# Shaping a nanobody against the DsbD N-terminal domain

The target is a thiol:disulfide interchange protein DsbD N-terminal domain-containing protein from a Gammaproteobacteria bacterium.

Target sequence: MFSNNVLASNQIVLGNEILDPKDAFKMTVTKIEDSLFLNWKIEKTYYLYQNSIKVINKDQSIAFDLIGDPIVHKDEFLGETVIFRNNLALKVSDQTEQNLKNYEVIFQGCAEKRFCYTPIKVKLSAL

Starting nanobody, numbered sequentially along the chain: EVQLQASGGGLVQAGGSLRLSCAASGSLFEFDVLAWYRQSPGKERELVAKSMGRATYYADSVKGRFTISNDAAKNTVDLQMNSLKPEDTAVYYCNAVEYYIVDGLFETEDVWGQGTQVTVSS

Predicted starting complex, target first:
């Protein structure tokens, strides 16, 4: 049962060493022609799960390509999985909408050997 | 938009305990960062406790006395406050962080609700 594991996994990490996801996974968005590019600069000792990444528009899954160096990694949270360190790019092709306000990007990452964030949802337009 | 509401405040004598609860109109567990802040009159709002996934932080002034916890079944984030001191008197607010891209840059916006008053008498 996942709730029982929450009590066992609830740990105190020292002071201000825990980065806000915004600082651990610095993301930028650019549009070049009809392609949307998302870029992550991933802080040292952090990583992103490949299979956690989703792009959604109006509640519909949107296809994308990942551009980066996948690494097979084993951690205590998901076991053997594929991750990215340092940097990762994401490309959405054939994006013809001028307005990105209904786009959301979801990703999940971890601090190496310390903890994993819950999935992070980022809205691509200001509200 | 998710709306937050803190509750559980009240008047308590020094050394006593209170448990605050933060409820939301939507799922709190879509947020990675949940926190409790407090504000005394004439002072800036200050962080008390923060939950980031399975990691927690506490302000030095409350370490060992306060515990933040998440309750998925109740859709709440709670703050258990023990060994209360008059200096803990404040309005307590819960907070969640929303993430956006604005002009190509990764930005945050805090979600706040109404607070709950905690008064600790000597």
């Amino acid at each position: 049962m996942f709730s029982n594991n929450v009590l066992a996994s609830n740990q105190i990490v020292l002071g201000n060493e825990i980065l806000d996801p915004k600082d651990a996974f610095k993301m930028t968005v650019t549009k070049i022609e009809d392609s949307l590019f998302l870029n992550w600069k991933i802080e040292k000792t952090y990583y992103l799960y490949q299979n956690s990444i989703k792009v959604i528009n109006k509640d519909q899954s949107i296809a994308f390509d990942l551009i980066g160096d996948p690494i097979v990694h084993k951690d205590e949270f998901l076991g053997e999985t594929v991750i990215f360190r340092n940097n990762l790019a994401l490309k959405v092709s054939d994006q013809t909408e001028q307005n990105l306000k209904n786009y959301e990007v979801i990703f999940q990452g971890c601090a190496e050997k310390r903890f994993c964030y819950t999935p992070i949802k980022v809205k691509l337009s200001a509200l | 938009e998710v709306q937050l509401q803190a509750s559980g405040g009240g008047l308590v004598q020094a050394g006593g305990s209170l448990r605050l609860s933060c409820a939301a109109s939507g799922s709190l567990f879509e947020f990675d960062v949940l926190a409790w802040y407090r504000q005394s009159p004439g002072k800036e709002r200050e962080l008390v406790a923060k939950s980031m996934g399975r990691a927690t932080y506490y302000a030095d002034s409350v370490k060992g006395r306060f515990t933040i916890s998440n309750d998925a079944a109740k859709n709440t984030v709670d703050l258990q406050m023990n060994s209360l001191k008059p200096e803990d008197t404040a309005v307590y607010y819960c907070n969640a962080v929303e993430y956006y891209i604005v002009d190509g840059l990764f930005e945050t916006e805090d979600v706040w609700g109404q607070g709950t008053q905690v008064t600790v008498s000597s």

All structures and binding effects here are computed rather than measured, so they may be mistaken.

## Variant 1

Q: What happens with L105→I in the binder's CDR3?

A: It comes out behind the starting design in the prediction. Isoleucine moves the side chain's branch nearer the backbone, but neither design docks convincingly, so contacts cannot explain the difference. The start remains the incumbent.

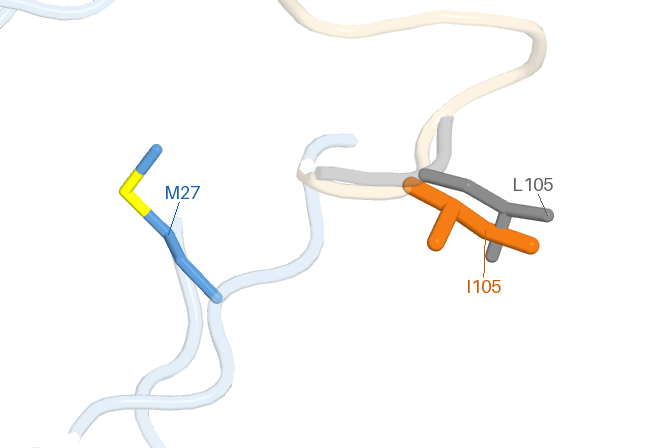
L105→I near target M27, with the old side chain gray, the new one orange and the target blue. These views use one predicted model apiece and draw its polar contacts as dashes; the text goes by what most predictions agree on, which may be fewer bonds.

## Variant 2

Q: How does Y57→K/I101→T, in CDR2 and CDR3, fare?

A: The calculation strongly favors it, and it becomes the incumbent. A defined pose appears. Binder K57 lies against target L14 and hydrogen-bonds to the I18 backbone. Binder T101 pairs backbones with target K123, rests on L124 and hydrogen-bonds with S125 through both backbone and hydroxyl. These polar links may help position the loops, though neither change can be credited alone.

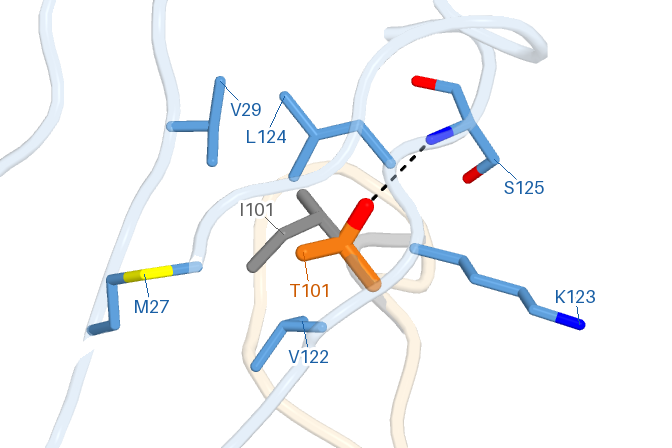
I101→T with target M27, V29 and V122 through S125.

## Variant 3

Q: What does K50→R, which keeps a positive charge in CDR2, do?

A: It is disfavored by the calculation. Binder K50 forms a salt bridge with target D20, whereas arginine only grazes that residue. Its longer, broader side chain presumably fits the spacing less well.

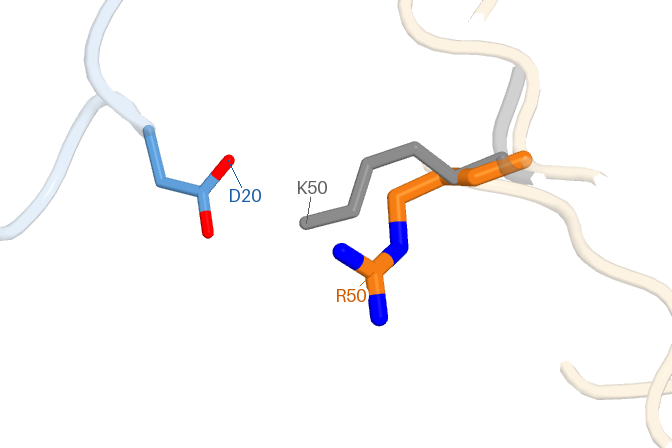
K50→R beside target D20.

## Variant 4

Q: What follows from Y99→W in CDR3?

A: This variant comes out ahead in the prediction and is carried forward. Like tyrosine, tryptophan sits against target P21, I120 and V122 and pairs backbones with K123. Elsewhere, binder M52 gains contact with target P21 and Y117, and binder L105 with target T28. The larger ring may cover this nonpolar patch more fully and help the surrounding loops settle.

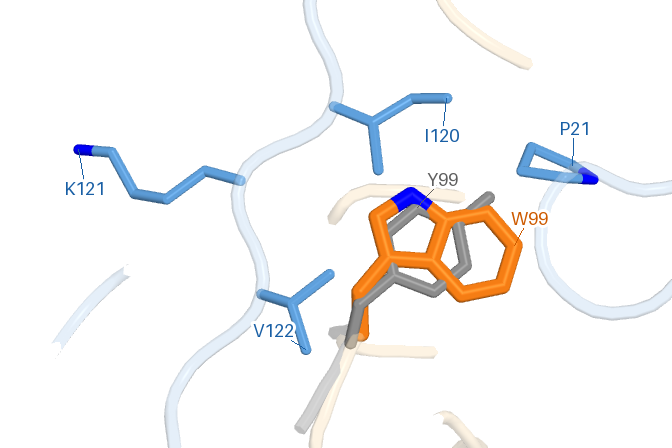
Y99→W with target P21, I120, K121 and V122.

## Variant 5

Q: Where does S51→D/L105→P, in CDR2 and CDR3, land?

A: Far behind the incumbent in the prediction, with no reliable placement. Binder S51 has no lasting target contact, while L105 leans on target T28. Proline could distort CDR3, or the new charge could disturb CDR2, but the effects cannot be separated.

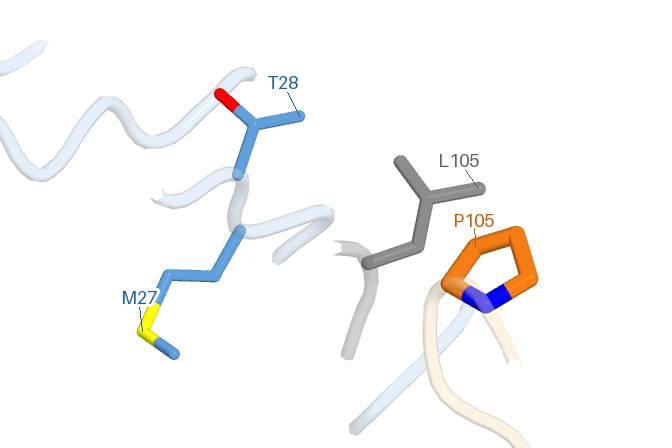
L105→P overlaid on the incumbent's pose, near target M27 and T28.

## Variant 6

Q: What about Y100→L in CDR3?

A: The calculation heavily disfavors it. Binder Y100 lies against target K123 and S125, and with leucine the docking becomes uncertain. A flat ring with a polar tip may suit those lysine and serine neighbors better than a branched hydrocarbon.

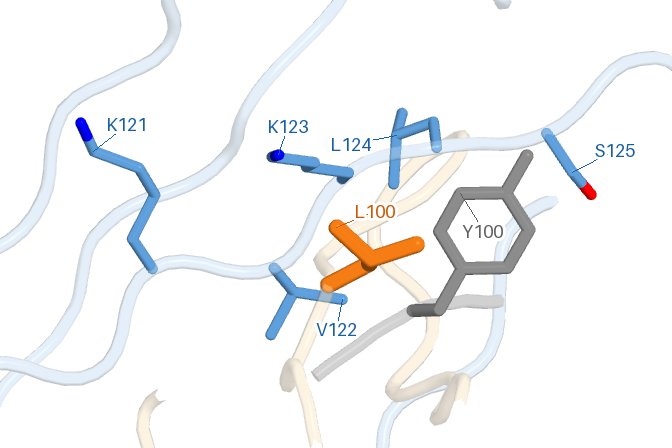
Y100→L overlaid on the incumbent's pose, along target K121 through S125.

## Variant 7

Q: F106→Y adds a hydroxyl in CDR3. What is the effect?

A: The variant falls far behind in the prediction and has no dependable pose. Binder F106 nestles among target P21, K22, M27, F107, I120 and V122, and pairs backbones with M27. This largely nonpolar pocket probably lacks the room or a hydrogen-bond partner for a hydroxyl.

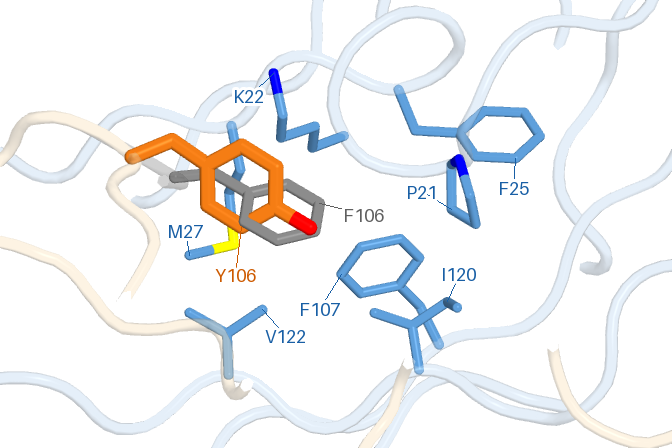
F106→Y among target P21, K22, F25, M27, F107, I120 and V122.

## Variant 8

Q: How does S51→H/F106→Y, spanning CDR2 and CDR3, compare?

A: It is strongly disfavored by the calculation, and its placement is unresolved. Histidine replaces a serine with no stable target contact, while tyrosine replaces the pocket-filling phenylalanine. F106→Y alone already produces a large setback, and histidine does not rescue it.

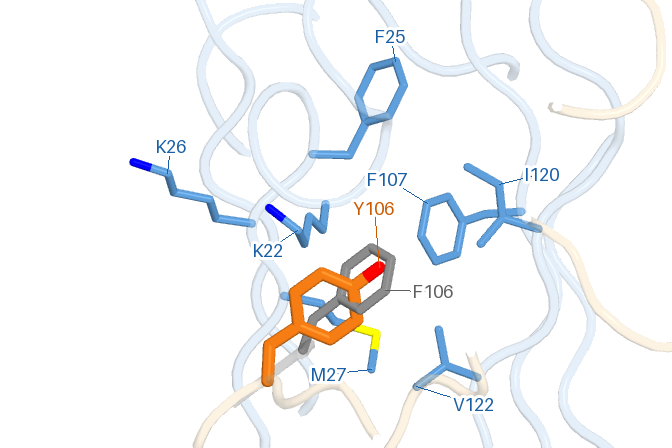
F106→Y with target K22, F25, M27, F107, I120 and V122.

## Variant 9

Q: What comes of Y58→T/G104→D, in CDR2 and CDR3?

A: The prediction puts it far behind, without a clear docking. In the incumbent, binder Y58 covers target V13, and binder G104 pairs backbones with target V29. Threonine offers less packing surface, and aspartate may crowd a close backbone approach. Either change, or both, could be responsible.

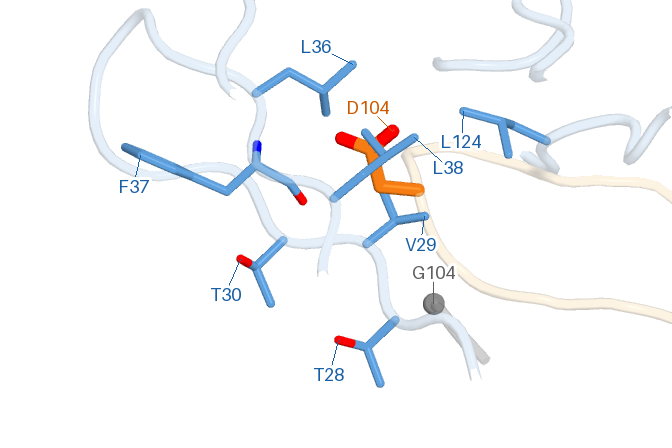
G104→D overlaid on the incumbent's pose, near target T28, V29, T30 and L124.

## Variant 10

Q: And K50→Y/T101→V, in the same loops?

A: This pair is heavily disfavored by the calculation and yields no trustworthy pose. Tyrosine cannot reproduce binder K50's salt bridge to target D20. Valine resembles threonine in shape but lacks the hydroxyl that bonds to target S125. How the cost divides is unknown.

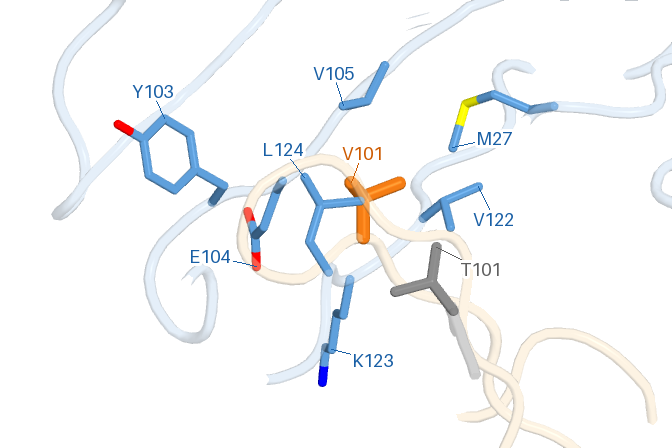
T101→V overlaid on the incumbent's pose, near target M27, V122, K123 and L124.

## Variant 11

Q: What does T101→L do by itself in CDR3?

A: It comes out far behind in the prediction. Leucine touches target M27, V29, V122 and L124 and makes backbone hydrogen bonds with K123 and S125, but the hydroxyl's bonds to S125 vanish. Binder M52, L105 and F106 also lose contact with target Y117, T28 and P21, respectively. Extra local packing apparently cannot repay these losses.

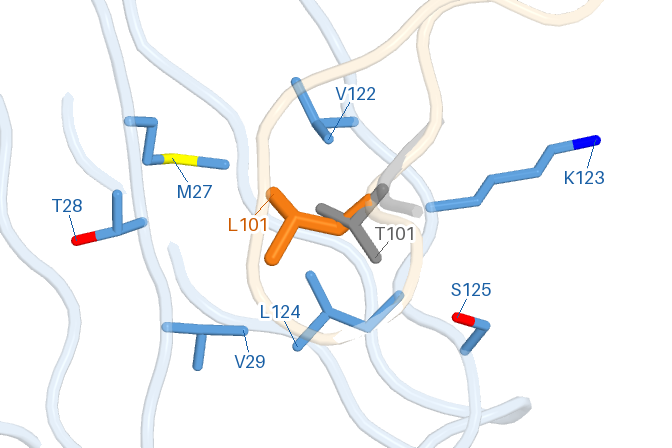
T101→L with target M27, V29 and V122 through S125.

## Variant 12

Q: How does E107→D, a shorter acid in CDR3, fare?

A: It is favored by the calculation and becomes the incumbent, retaining binder K57, W99 and T101. Glutamate and aspartate both merely brush target K22, so the contacts do not explain the gain.

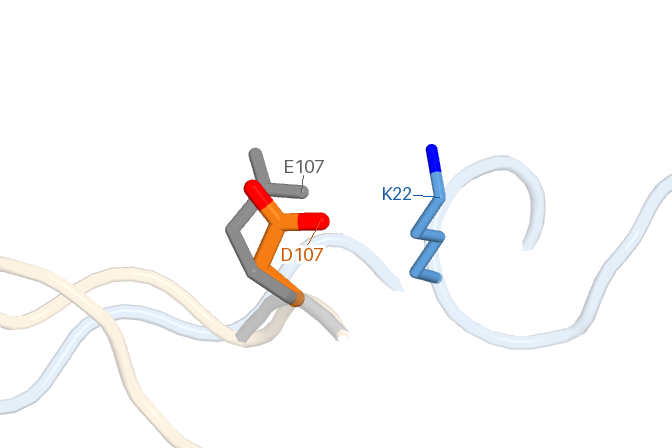
E107→D beside target K22.

## Variant 13

Q: What happens with T101→Q/F106→V, both in CDR3?

A: The variant lands far behind in the prediction, and the binder shifts. Q101 touches target L124 and bonds to its backbone but lacks threonine's links to K123 and S125. Binder V106 keeps the backbone pairing with target M27, yet reaches only M27 and V122 in the pocket.

Binder D32, V33 and G53 gain contacts with target I120, P21 and T118, respectively, while binder M52, D60 and Y100 lose theirs with target P21, N16 and K123. An underfilled pocket and lost hydrogen bonds may both contribute.

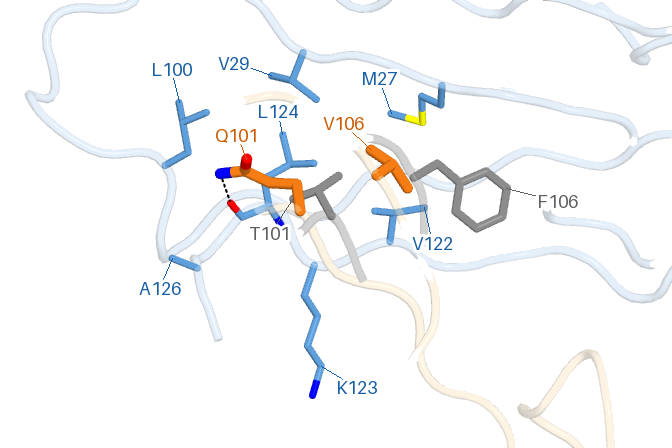
T101→Q/F106→V with target M27, V29, V122, K123 and L124.

## Variant 14

Q: What does Y100→L do now that the binder carries D107?

A: Again the calculation strongly disfavors it. The ring resting on target K123 and S125 is removed, and no settled pose remains. The preference for tyrosine holds with either acid at binder position 107.

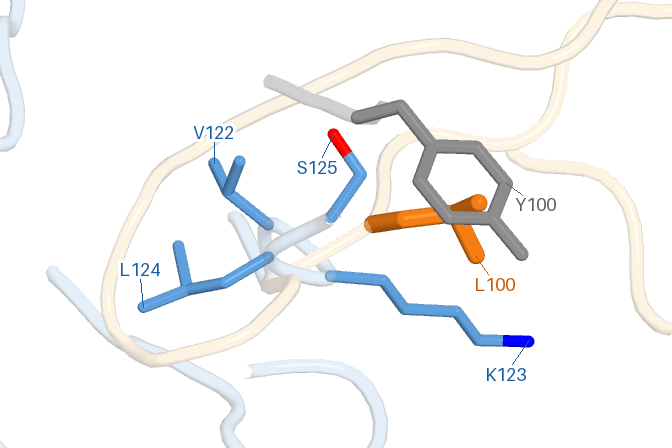
Y100→L overlaid on the incumbent's pose, along target V122 through S125.

## Variant 15

Q: Where does D32→Q in CDR1 leave the design?

A: Far behind the incumbent in the prediction. Aspartate hardly reaches target K121, while glutamine hydrogen-bonds to its backbone, but binder F106 loses contact with target I120. That disturbance, or the removal of a negative charge near a lysine, may outweigh the new bond.

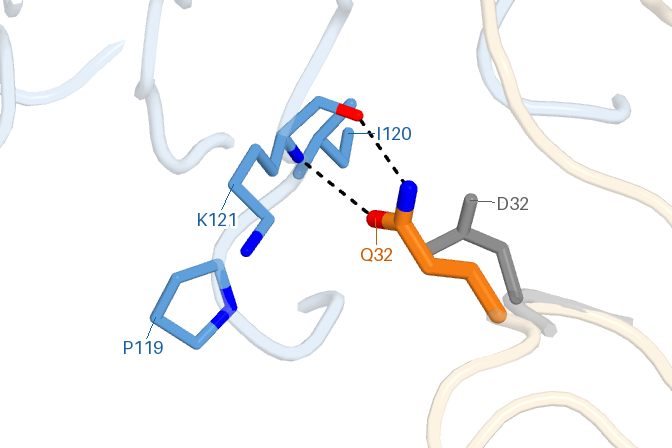
D32→Q with target P119, I120 and K121.

## Variant 16

Q: What is the effect of L105→G in CDR3?

A: It is heavily disfavored by the calculation, and the docking becomes uncertain. Binder L105 only skims target M27 and T28, so contacts explain little. Since the isoleucine and proline variants also trail, leucine may support the loop's shape.

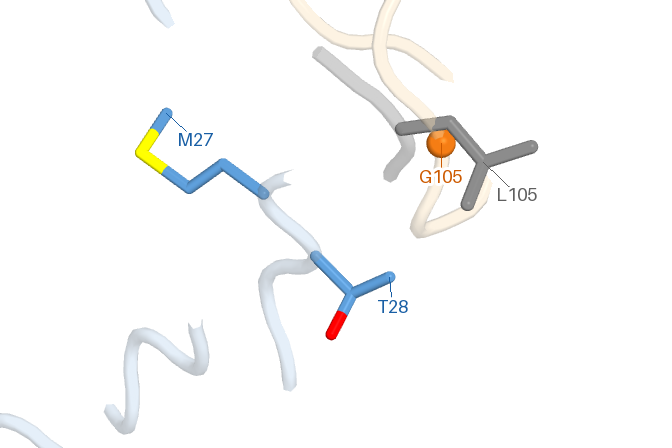
L105→G near target M27 and T28.

## What this target wants

The best design carries Y57→K/Y99→W/I101→T/E107→D. It comes out far ahead of the start in the prediction, with moderate confidence in its modelled interface.

Final sequence: EVQLQASGGGLVQAGGSLRLSCAASGSLFEFDVLAWYRQSPGKERELVAKSMGRATKYADSVKGRFTISNDAAKNTVDLQMNSLKPEDTAVYYCNAVEWYTVDGLFDTEDVWGQGTQVTVSS

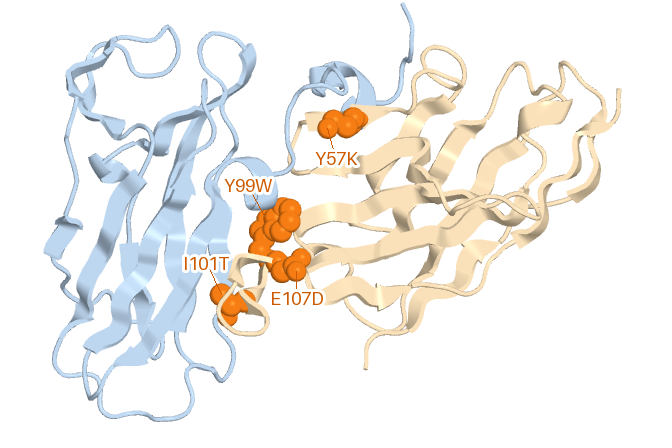
The final complex, with the target pale blue, the binder pale orange and side chains that differ from the start as orange spheres.

The predictions favor a CDR3 that pairs its backbone with target M27, V29 and K123 and presents particular side chains. Binder position 99 prefers tryptophan over the nonpolar patch, 100 prefers tyrosine, 101 suits a small hydroxyl-bearing threonine beside target S125, and 106 suits phenylalanine in the pocket. Binder D32, L105 and D107 are also preferred, despite little direct contact.

In CDR2, the predictions favor K50 opposite target D20. The best design also places K57 by target L14 and I18, and Y58 on target V13, although neither is tested alone.

The changes to avoid, by these calculations, are those that add a hydroxyl to the pocket, trade the hydroxyl at binder position 101 for nonpolar bulk, break the salt bridge to target D20, or replace binder Y100 or L105. A new hydrogen bond or extra packing can still leave a design behind when existing contacts are lost.